The starting design is a nanobody aimed at an ArnR1-like winged helix-turn-helix domain-containing protein from a Candidatus Bathyarchaeota archaeon.

Target sequence: MKRRRVDLNFAKIVLAELERYGPLGRTQLEKRALIKDGSRATRARFDGILQFLKEHGYVEKASAERRAPYRITGKGRRFLEAL

Starting design: QVQLVESGGGLVQAGGSLKVSCAASGRTFSILDMAWFRQAPGKEREFVSGISHDGSTKYADSVKGRFTISRDNTKNTVSLQMDSLKPEDTAVYYCAATNPGFDLSDDPSDFDYWGQGTQVTVSS

The two are predicted to dock like this:
């Protein structure tokens, strides 16, 4: 069984950007998060963190449209507060 | 830094029930993945049950339908209700925790924090 660890510091950055400035499109969210992380995270690490946040219901698309921007959920705000 | 303390172990007759609990200290309990492992003398530590930070649960095949894991983020506890106990369930039960992963792990090497264990003995 595969175990992938989650970069919780980077997850916190992504959620905080959405709380403050969301909804944000994927490209804008990625750019903002990478700048805030000070170049420690990579684009591949961003993809992984976004997948984690979506799969656990912390982040969602703001509308039913295929390219809708992302927003933080109520569950995501509670997770962010614990981080 | 998380500290885990198990309680509720004891002696019970086969067919009986017992609840073990794990109290966690630390600020981050609600984001932790939690699990119960057990180890009988001369055997390897084995996965019993887990509960993720998001409430999802996992059970070893040998305990499905008999054991129920739950967590209470208000009290910082994780509990394992054990029903229909068998002599084969006799073991030291360990509470374990780790930072969240993409999946809930059943591998002891993935868990960073461990309690000292509580003995459960099921007599025939």
């Amino acid at each position: 069984m595969k175990r992938r660890r989650v970069d919780l510091n980077f997850a916190k950055i992504v959620l905080a950007e959405l709380e403050r400035y969301g909804p944000l499109g994927r490209t804008q969210l990625e750019k903002r998060a990478l700048i805030k992380d000070g170049s420690r995270a990579t684009r591949a690490r961003f993809d992984g963190i976004l997948q984690f946040l979506k799969e656990h219901g912390y982040v969602e698309k703001a509308s039913a449209e295929r390219r809708a921007p992302y927003r933080i959920t109520g569950k995501g705000r509670r997770f962010l507060e614990a981080l | 830094q998380v500290q885990l303390v198990e309680s509720g172990g004891g002696l019970v007759q086969a067919g009986g029930s017992l609840k073990v609990s794990c109290a966690a200290s630390g600020r981050t309990f609600s984001i932790l993945d939690m699990a119960w492992f057990r180890q009988a003398p001369g055997k390897e530590r084995e996965f019993v049950s887990g509960i993720s930070h998001d409430g999802s649960t996992k059970y070893a095949d040998s305990v499905k339908g008999r054991f129920t894991i739950s967590r209470d983020n208000t009290k910082n506890t994780v509990s394992l209700q054990m029903d229909s106990l068998k002599p084969e369930d006799t073991a030291v039960y360990y509470c374990a925790a780790t930072n969240p992963g993409f999946d809930l792990s059943d591998d002891p090497s993935d868990f960073d924090y461990w309690g000292q264990g509580t003995q459960v003995t099921v007599s025939s």

Residues are numbered sequentially along each chain, not by an antibody scheme. All structures and changes in binding are computed, not measured.

The binder's CDR3 lies along the target's arginine-rich N-terminus, with Phe102 against target Arg4, Val6, Gly48 and Phe52. In CDR2, His53 meets target Phe52, His56 and Tyr58, while Ile31 of CDR1 rests on target Phe79, Ala82 and Leu83. Binder Asp33 and Asp112 form salt bridges with target Arg3 and Arg5, respectively.

## Mutant 1

With His53Met in place, the binder is predicted to underperform the starting design. Methionine cannot reproduce histidine's hydrogen bond to target Tyr58, which may explain the loss, but the mutant cannot be placed reliably on the target.

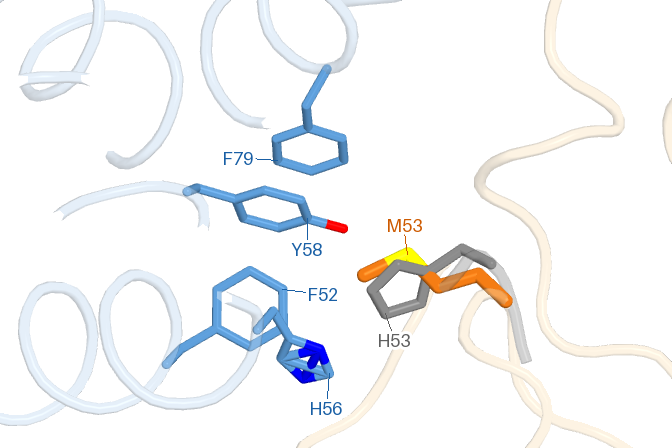
His53Met, old side chain in gray and new in orange, with target Phe52, His56, Tyr58 and Phe79 in blue. In every panel, a dashed line is a polar contact in that particular model; a bond that most other predictions lack is treated as absent in the text.

## Mutant 2

The binder bearing Thr98Pro + Gly101Ser + Phe102Leu is expected to engage the target less tightly than the starting design does. Its position is uncertain. Of the replaced residues, only Phe102 makes substantial contact, so its missing ring is a suspect, although proline could also distort the loop.

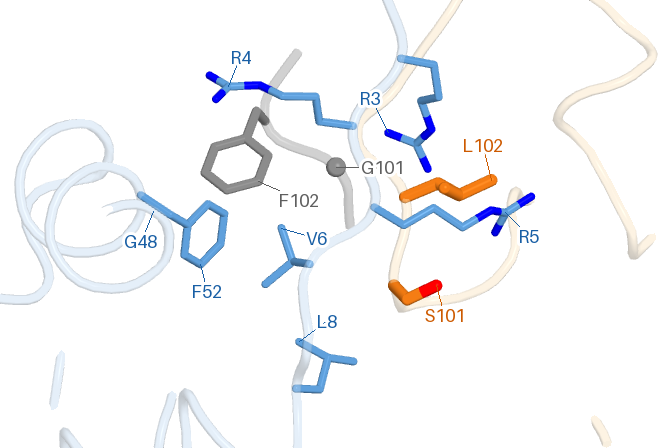
Phe102Leu and Gly101Ser, overlaid on the earlier pose, with target Arg4, Val6 and Phe52.

## Mutant 3

Gly101Gln roughly retains the starting design's predicted affinity and is not kept. Like glycine, glutamine only grazes target Arg3, Arg4, Val6 and Phe52. Binder Asp33 loses its salt bridge to target Arg3 at no apparent net cost.

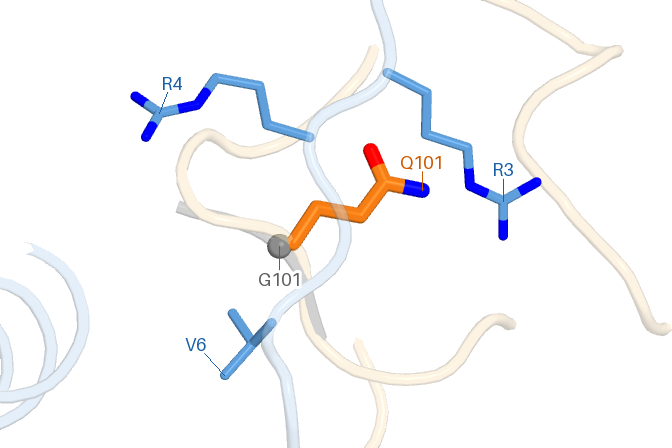
Gly101Gln beside target Arg3, Arg4 and Val6.

## Mutant 4

Modelled engagement of the target by the His53Asp + Gly101Phe mutant strengthens greatly, making it the best design so far. Asp53 trades histidine's packing for hydrogen bonding to target His56 as well as Tyr58. Phe101 lies against target Arg3, Arg4 and Arg5, whose long side chains and flat charged groups suit an aromatic ring.

Either replacement could drive the gain, which survives lost contacts, including the salt bridge from binder Asp33. Binder Lys58 now sits near the like-charged target Arg3.

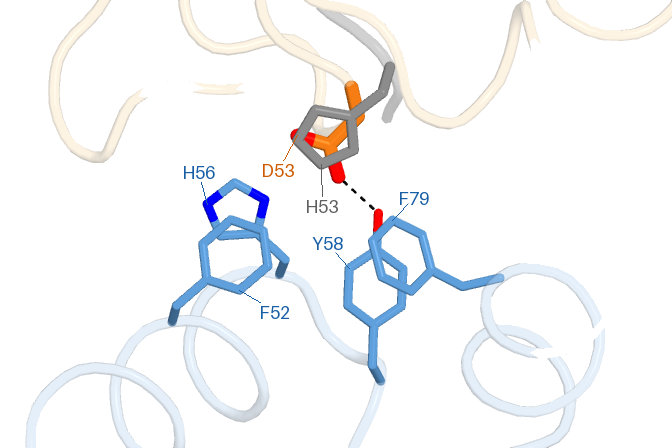
His53Asp among target Phe52, His56, Tyr58 and Phe79.

## Mutant 5

Phe102Tyr + Leu104Ile is probably a neutral change by prediction, and neither replacement is kept. Tyrosine preserves the phenylalanine's contacts, suggesting room for a hydroxyl. Binder residue 104 hydrogen-bonds to target Arg3 through its backbone, which isoleucine supplies too.

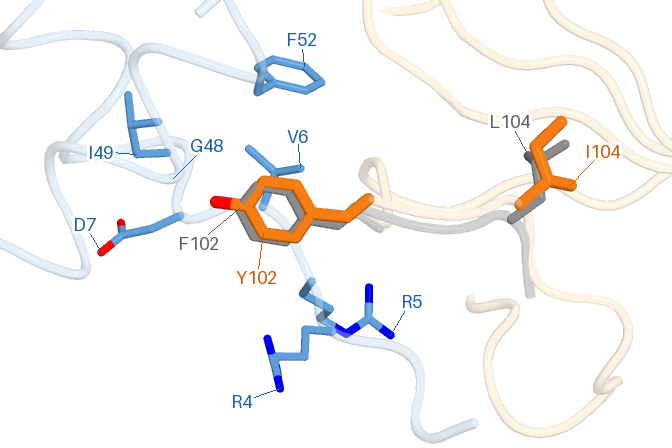
Phe102Tyr + Leu104Ile with target Arg4, Val6, Gly48 and Phe52.

## Mutant 6

With Ile31Phe in place, the binder is predicted to outperform the best design so far, and the replacement is carried forward. Isoleucine touches target Phe79 and Leu83, whereas the larger ring reaches target Tyr58, Arg78, Phe79 and Ala82, plausibly covering more nonpolar surface. Elsewhere, binder Asp53 gains a salt bridge to target Lys75, and binder Pro100 meets target Phe52.

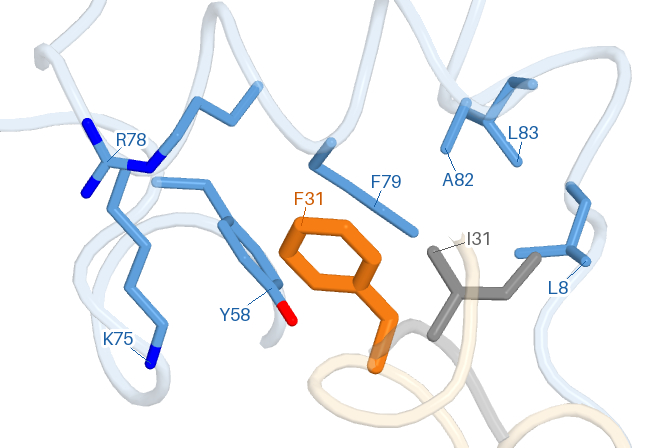
Ile31Phe near target Tyr58, Arg78, Phe79, Ala82 and Leu83.

## Mutant 7

The binder bearing Phe102Gln is expected to hold the target far less tightly than the best design so far. The backbone hydrogen bond to target Arg4 survives, but packing against target Arg4, Arg5, Val6, Gly48 and Phe52 disappears, and binder Pro100 also loses some packing. A flexible polar side chain seems a poor substitute for this ring.

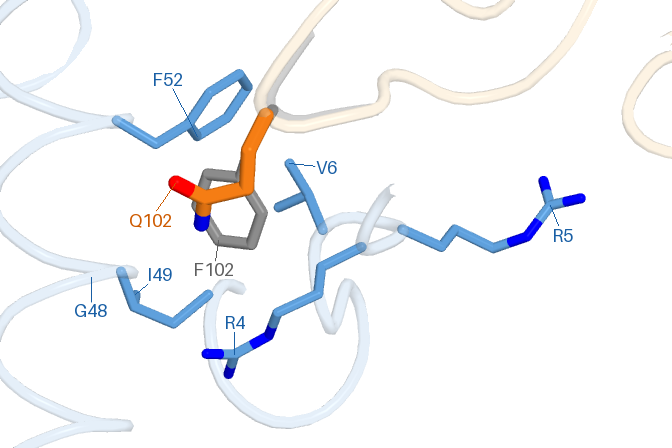
Phe102Gln with target Arg4, Val6, Gly48 and Phe52.

## Mutant 8

Thr98Ser leaves computed affinity about level with the best design so far and is not adopted. Threonine's hydrogen bond to target Arg5 vanishes, as do binder Phe31's contacts with target Tyr58 and Arg78. These interactions apparently contribute little.

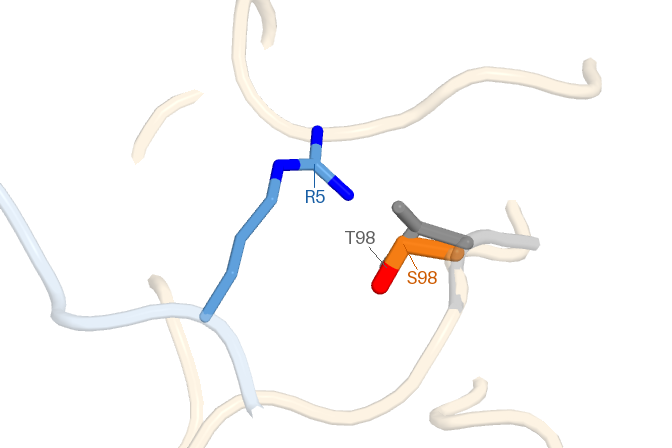
Thr98Ser beside target Arg5.

## Mutant 9

Predicted engagement by the Ser52Gly + Phe102Ile + Asp112Glu mutant wanes sharply against the best design so far. Ile102 no longer reaches target Arg5, Gly48 or Phe52. Glu112 keeps aspartate's charge but loses its salt bridge to target Arg5, Gly52 gives up a faint contact, and binder Asp53 parts from target Lys75. No single replacement can be blamed.

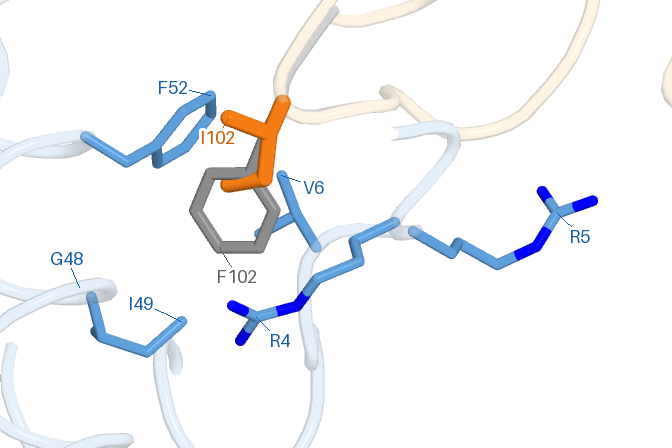
Phe102Ile with target Arg4, Val6, Gly48 and Phe52.

## Mutant 10

Phe31Ile + Asp103Tyr probably binds far worse than the best design so far, according to the prediction. Residue 31 retreats to target Phe79 and Leu83, and binder Asp53 loses its salt bridge. Undoing an earlier gain likely matters, but Tyr103 may contribute, finding no stable partner where aspartate skims target Arg3.

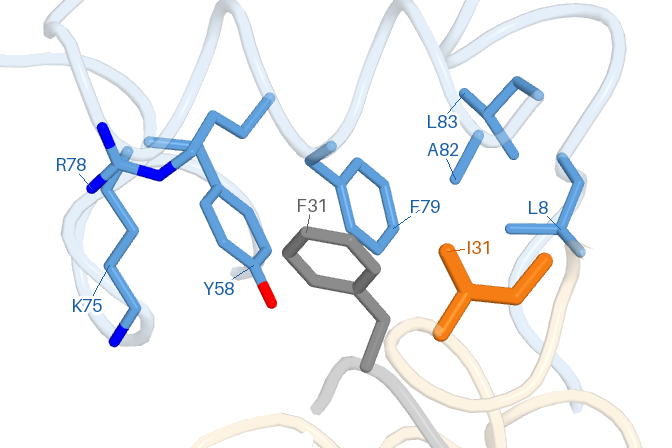
Phe31Ile near target Tyr58, Lys75, Phe79 and Leu83.

## Mutant 11

With Ser52Asn + Asp54Lys + Lys58Asn in place, the binder is predicted to outperform the best design so far, and all three replacements are kept. Lys54 stays against target His56 and adds a salt bridge to target Glu55, while Asn58 removes the positive charge near target Arg3. Asn52, like serine, only brushes target His56. Better charge matching is the likely explanation, though the individual effects are not separated.

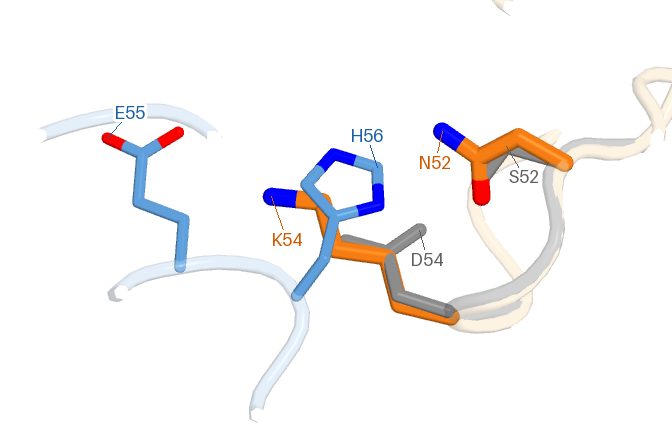
Asp54Lys and Ser52Asn beside target Glu55 and His56.

## Mutant 12

The binder bearing Asp53Glu + Phe102Gly is expected to bind far less tightly than the best design so far, and no dependable arrangement emerges. Glycine removes the ring altogether, while the longer glutamate may fit poorly among target His56, Tyr58 and Lys75.

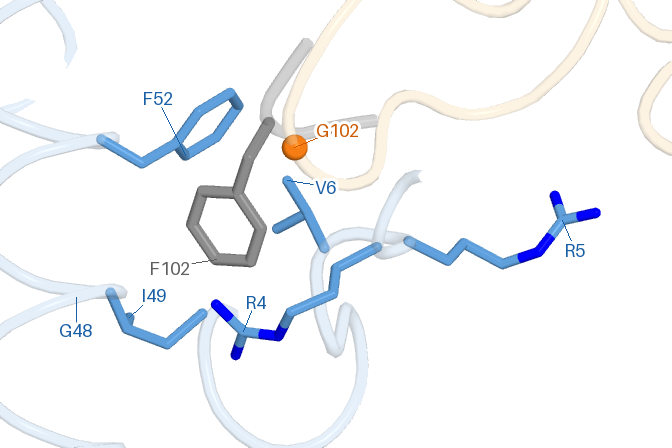
Phe102Gly, overlaid on the earlier pose, with target Val6, Gly48 and Phe52.

## Mutant 13

For Phe101Val + Asp103Gln, predicted affinity falls far below that of the best design so far. The modelled complex is too uncertain to read. Asp103 makes little contact, so losing the ring against target Arg3, Arg4 and Arg5 is a plausible cause, though removing a nearby negative charge could also hurt.

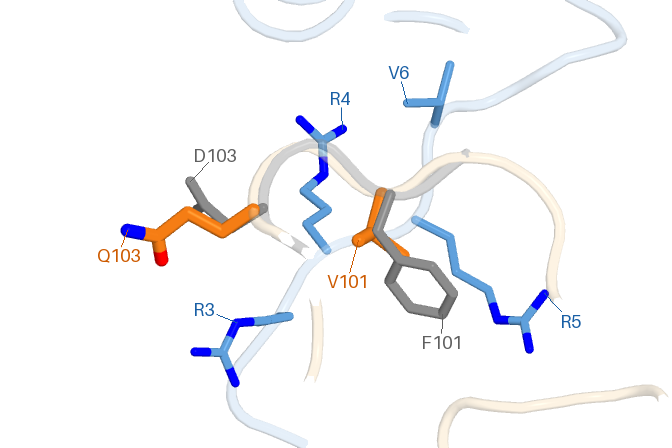
Phe101Val + Asp103Gln with target Arg3, Arg4, Arg5 and Val6.

## Mutant 14

Modelled engagement by the Lys54Ile + Phe102Leu mutant weakens relative to the best design so far. Ile54 still touches target His56 but cannot pair with target Glu55. Leu102 keeps target Arg4 and Val6 while losing Arg5, Gly48 and Phe52, suggesting that hydrophobicity alone cannot replace the ring's reach.

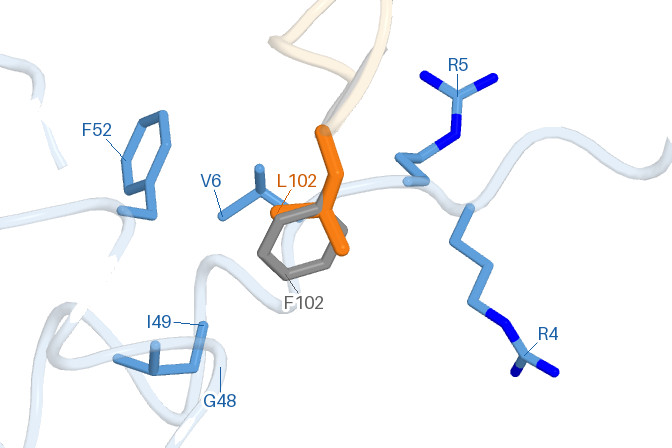
Phe102Leu with target Arg4, Val6, Gly48 and Phe52.

## Mutant 15

Asn52Thr + Phe101Met + Phe102Ile is, by prediction, probably a much worse binder than the best design so far. Its placement is unresolved. Removing both rings from the target's N-terminal stretch seems a likelier cause than changing the binder's lightly engaged Asn52.

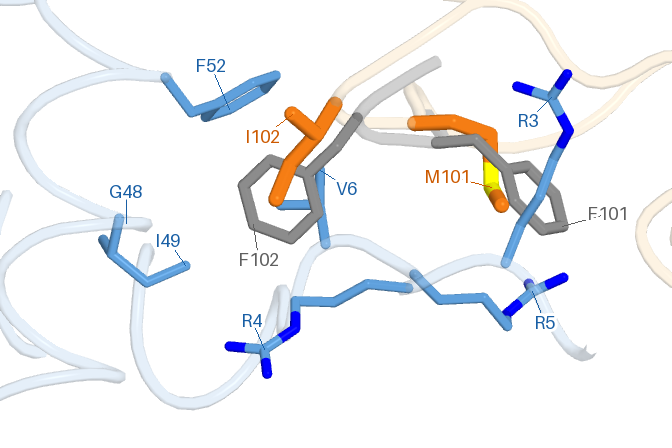
Phe102Ile and Phe101Met with target Arg3, Arg4, Arg5 and Phe52.

## Mutant 16

With Asp53Thr in place, the binder is predicted to fall far short of the best design so far. Threonine keeps a hydrogen bond to target His56 but loses the one to target Tyr58 and the salt bridge to target Lys75. Binder Phe102 also slips off target Phe52. This lone replacement suggests that the site needs aspartate's carboxylate, beyond mere polarity.

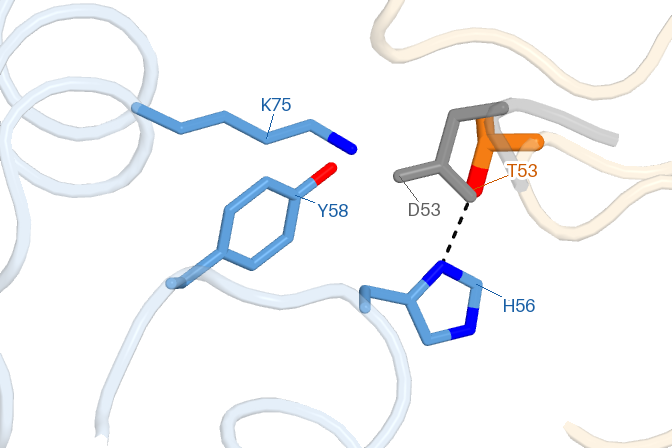
Asp53Thr among target His56, Tyr58 and Lys75.

## Mutant 17

The binder bearing Asp53Leu + Phe101Trp is expected to engage the target far less tightly than the best design so far. Without a trustworthy structure, the reasons are tentative: leucine cannot make aspartate's polar bonds, and tryptophan may be too bulky beside the target's arginines.

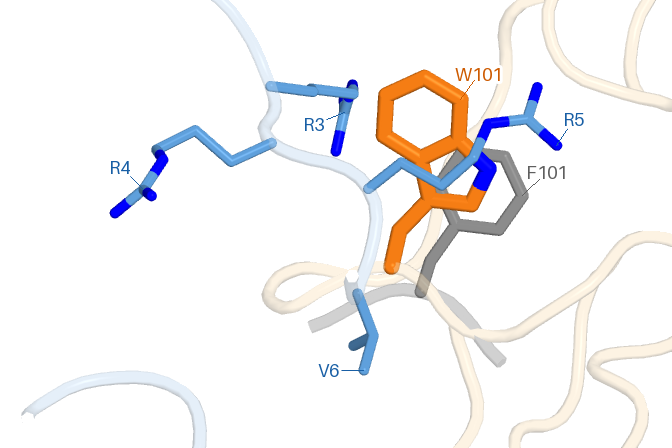
Phe101Trp with target Arg3, Arg4, Arg5 and Val6.

## The resulting design

The best design overall is mutant 11, predicted to bind far better than the starting design, with a confidently modelled interface. It carries Ile31Phe + Ser52Asn + His53Asp + Asp54Lys + Lys58Asn + Gly101Phe.

Final design: QVQLVESGGGLVQAGGSLKVSCAASGRTFSFLDMAWFRQAPGKEREFVSGINDKGSTNYADSVKGRFTISRDNTKNTVSLQMDSLKPEDTAVYYCAATNPFFDLSDDPSDFDYWGQGTQVTVSS

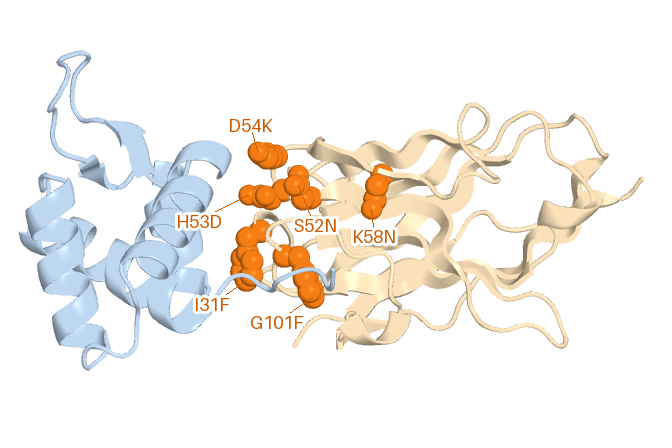
The final complex, target in pale blue and binder in pale orange, with side chains that differ from the start as orange spheres.

The predictions favor a binder with aromatic rings in CDR3. Position 102 wants phenylalanine, with tyrosine tolerated, to span the target's N-terminal stretch and the helix bearing Gly48 and Phe52. Phenylalanine at 101 suits target Arg3 to Arg5, although its benefit is never isolated. Backbone hydrogen bonds and the salt bridge from binder Asp112 appear to secure this loop. In CDR1, phenylalanine at 31 is preferred to isoleucine against target Phe79 and Ala82.

In CDR2, the predictions favor matched charges: aspartate at 53 for target His56, Tyr58 and Lys75 and, on evidence from a combined mutant, lysine at 54 facing target Glu55 and a neutral residue at 58 near target Arg3. They argue against small, aliphatic or amide side chains at 102, against giving up aspartate at 53 and, less certainly, against exchanging the phenylalanine at 101.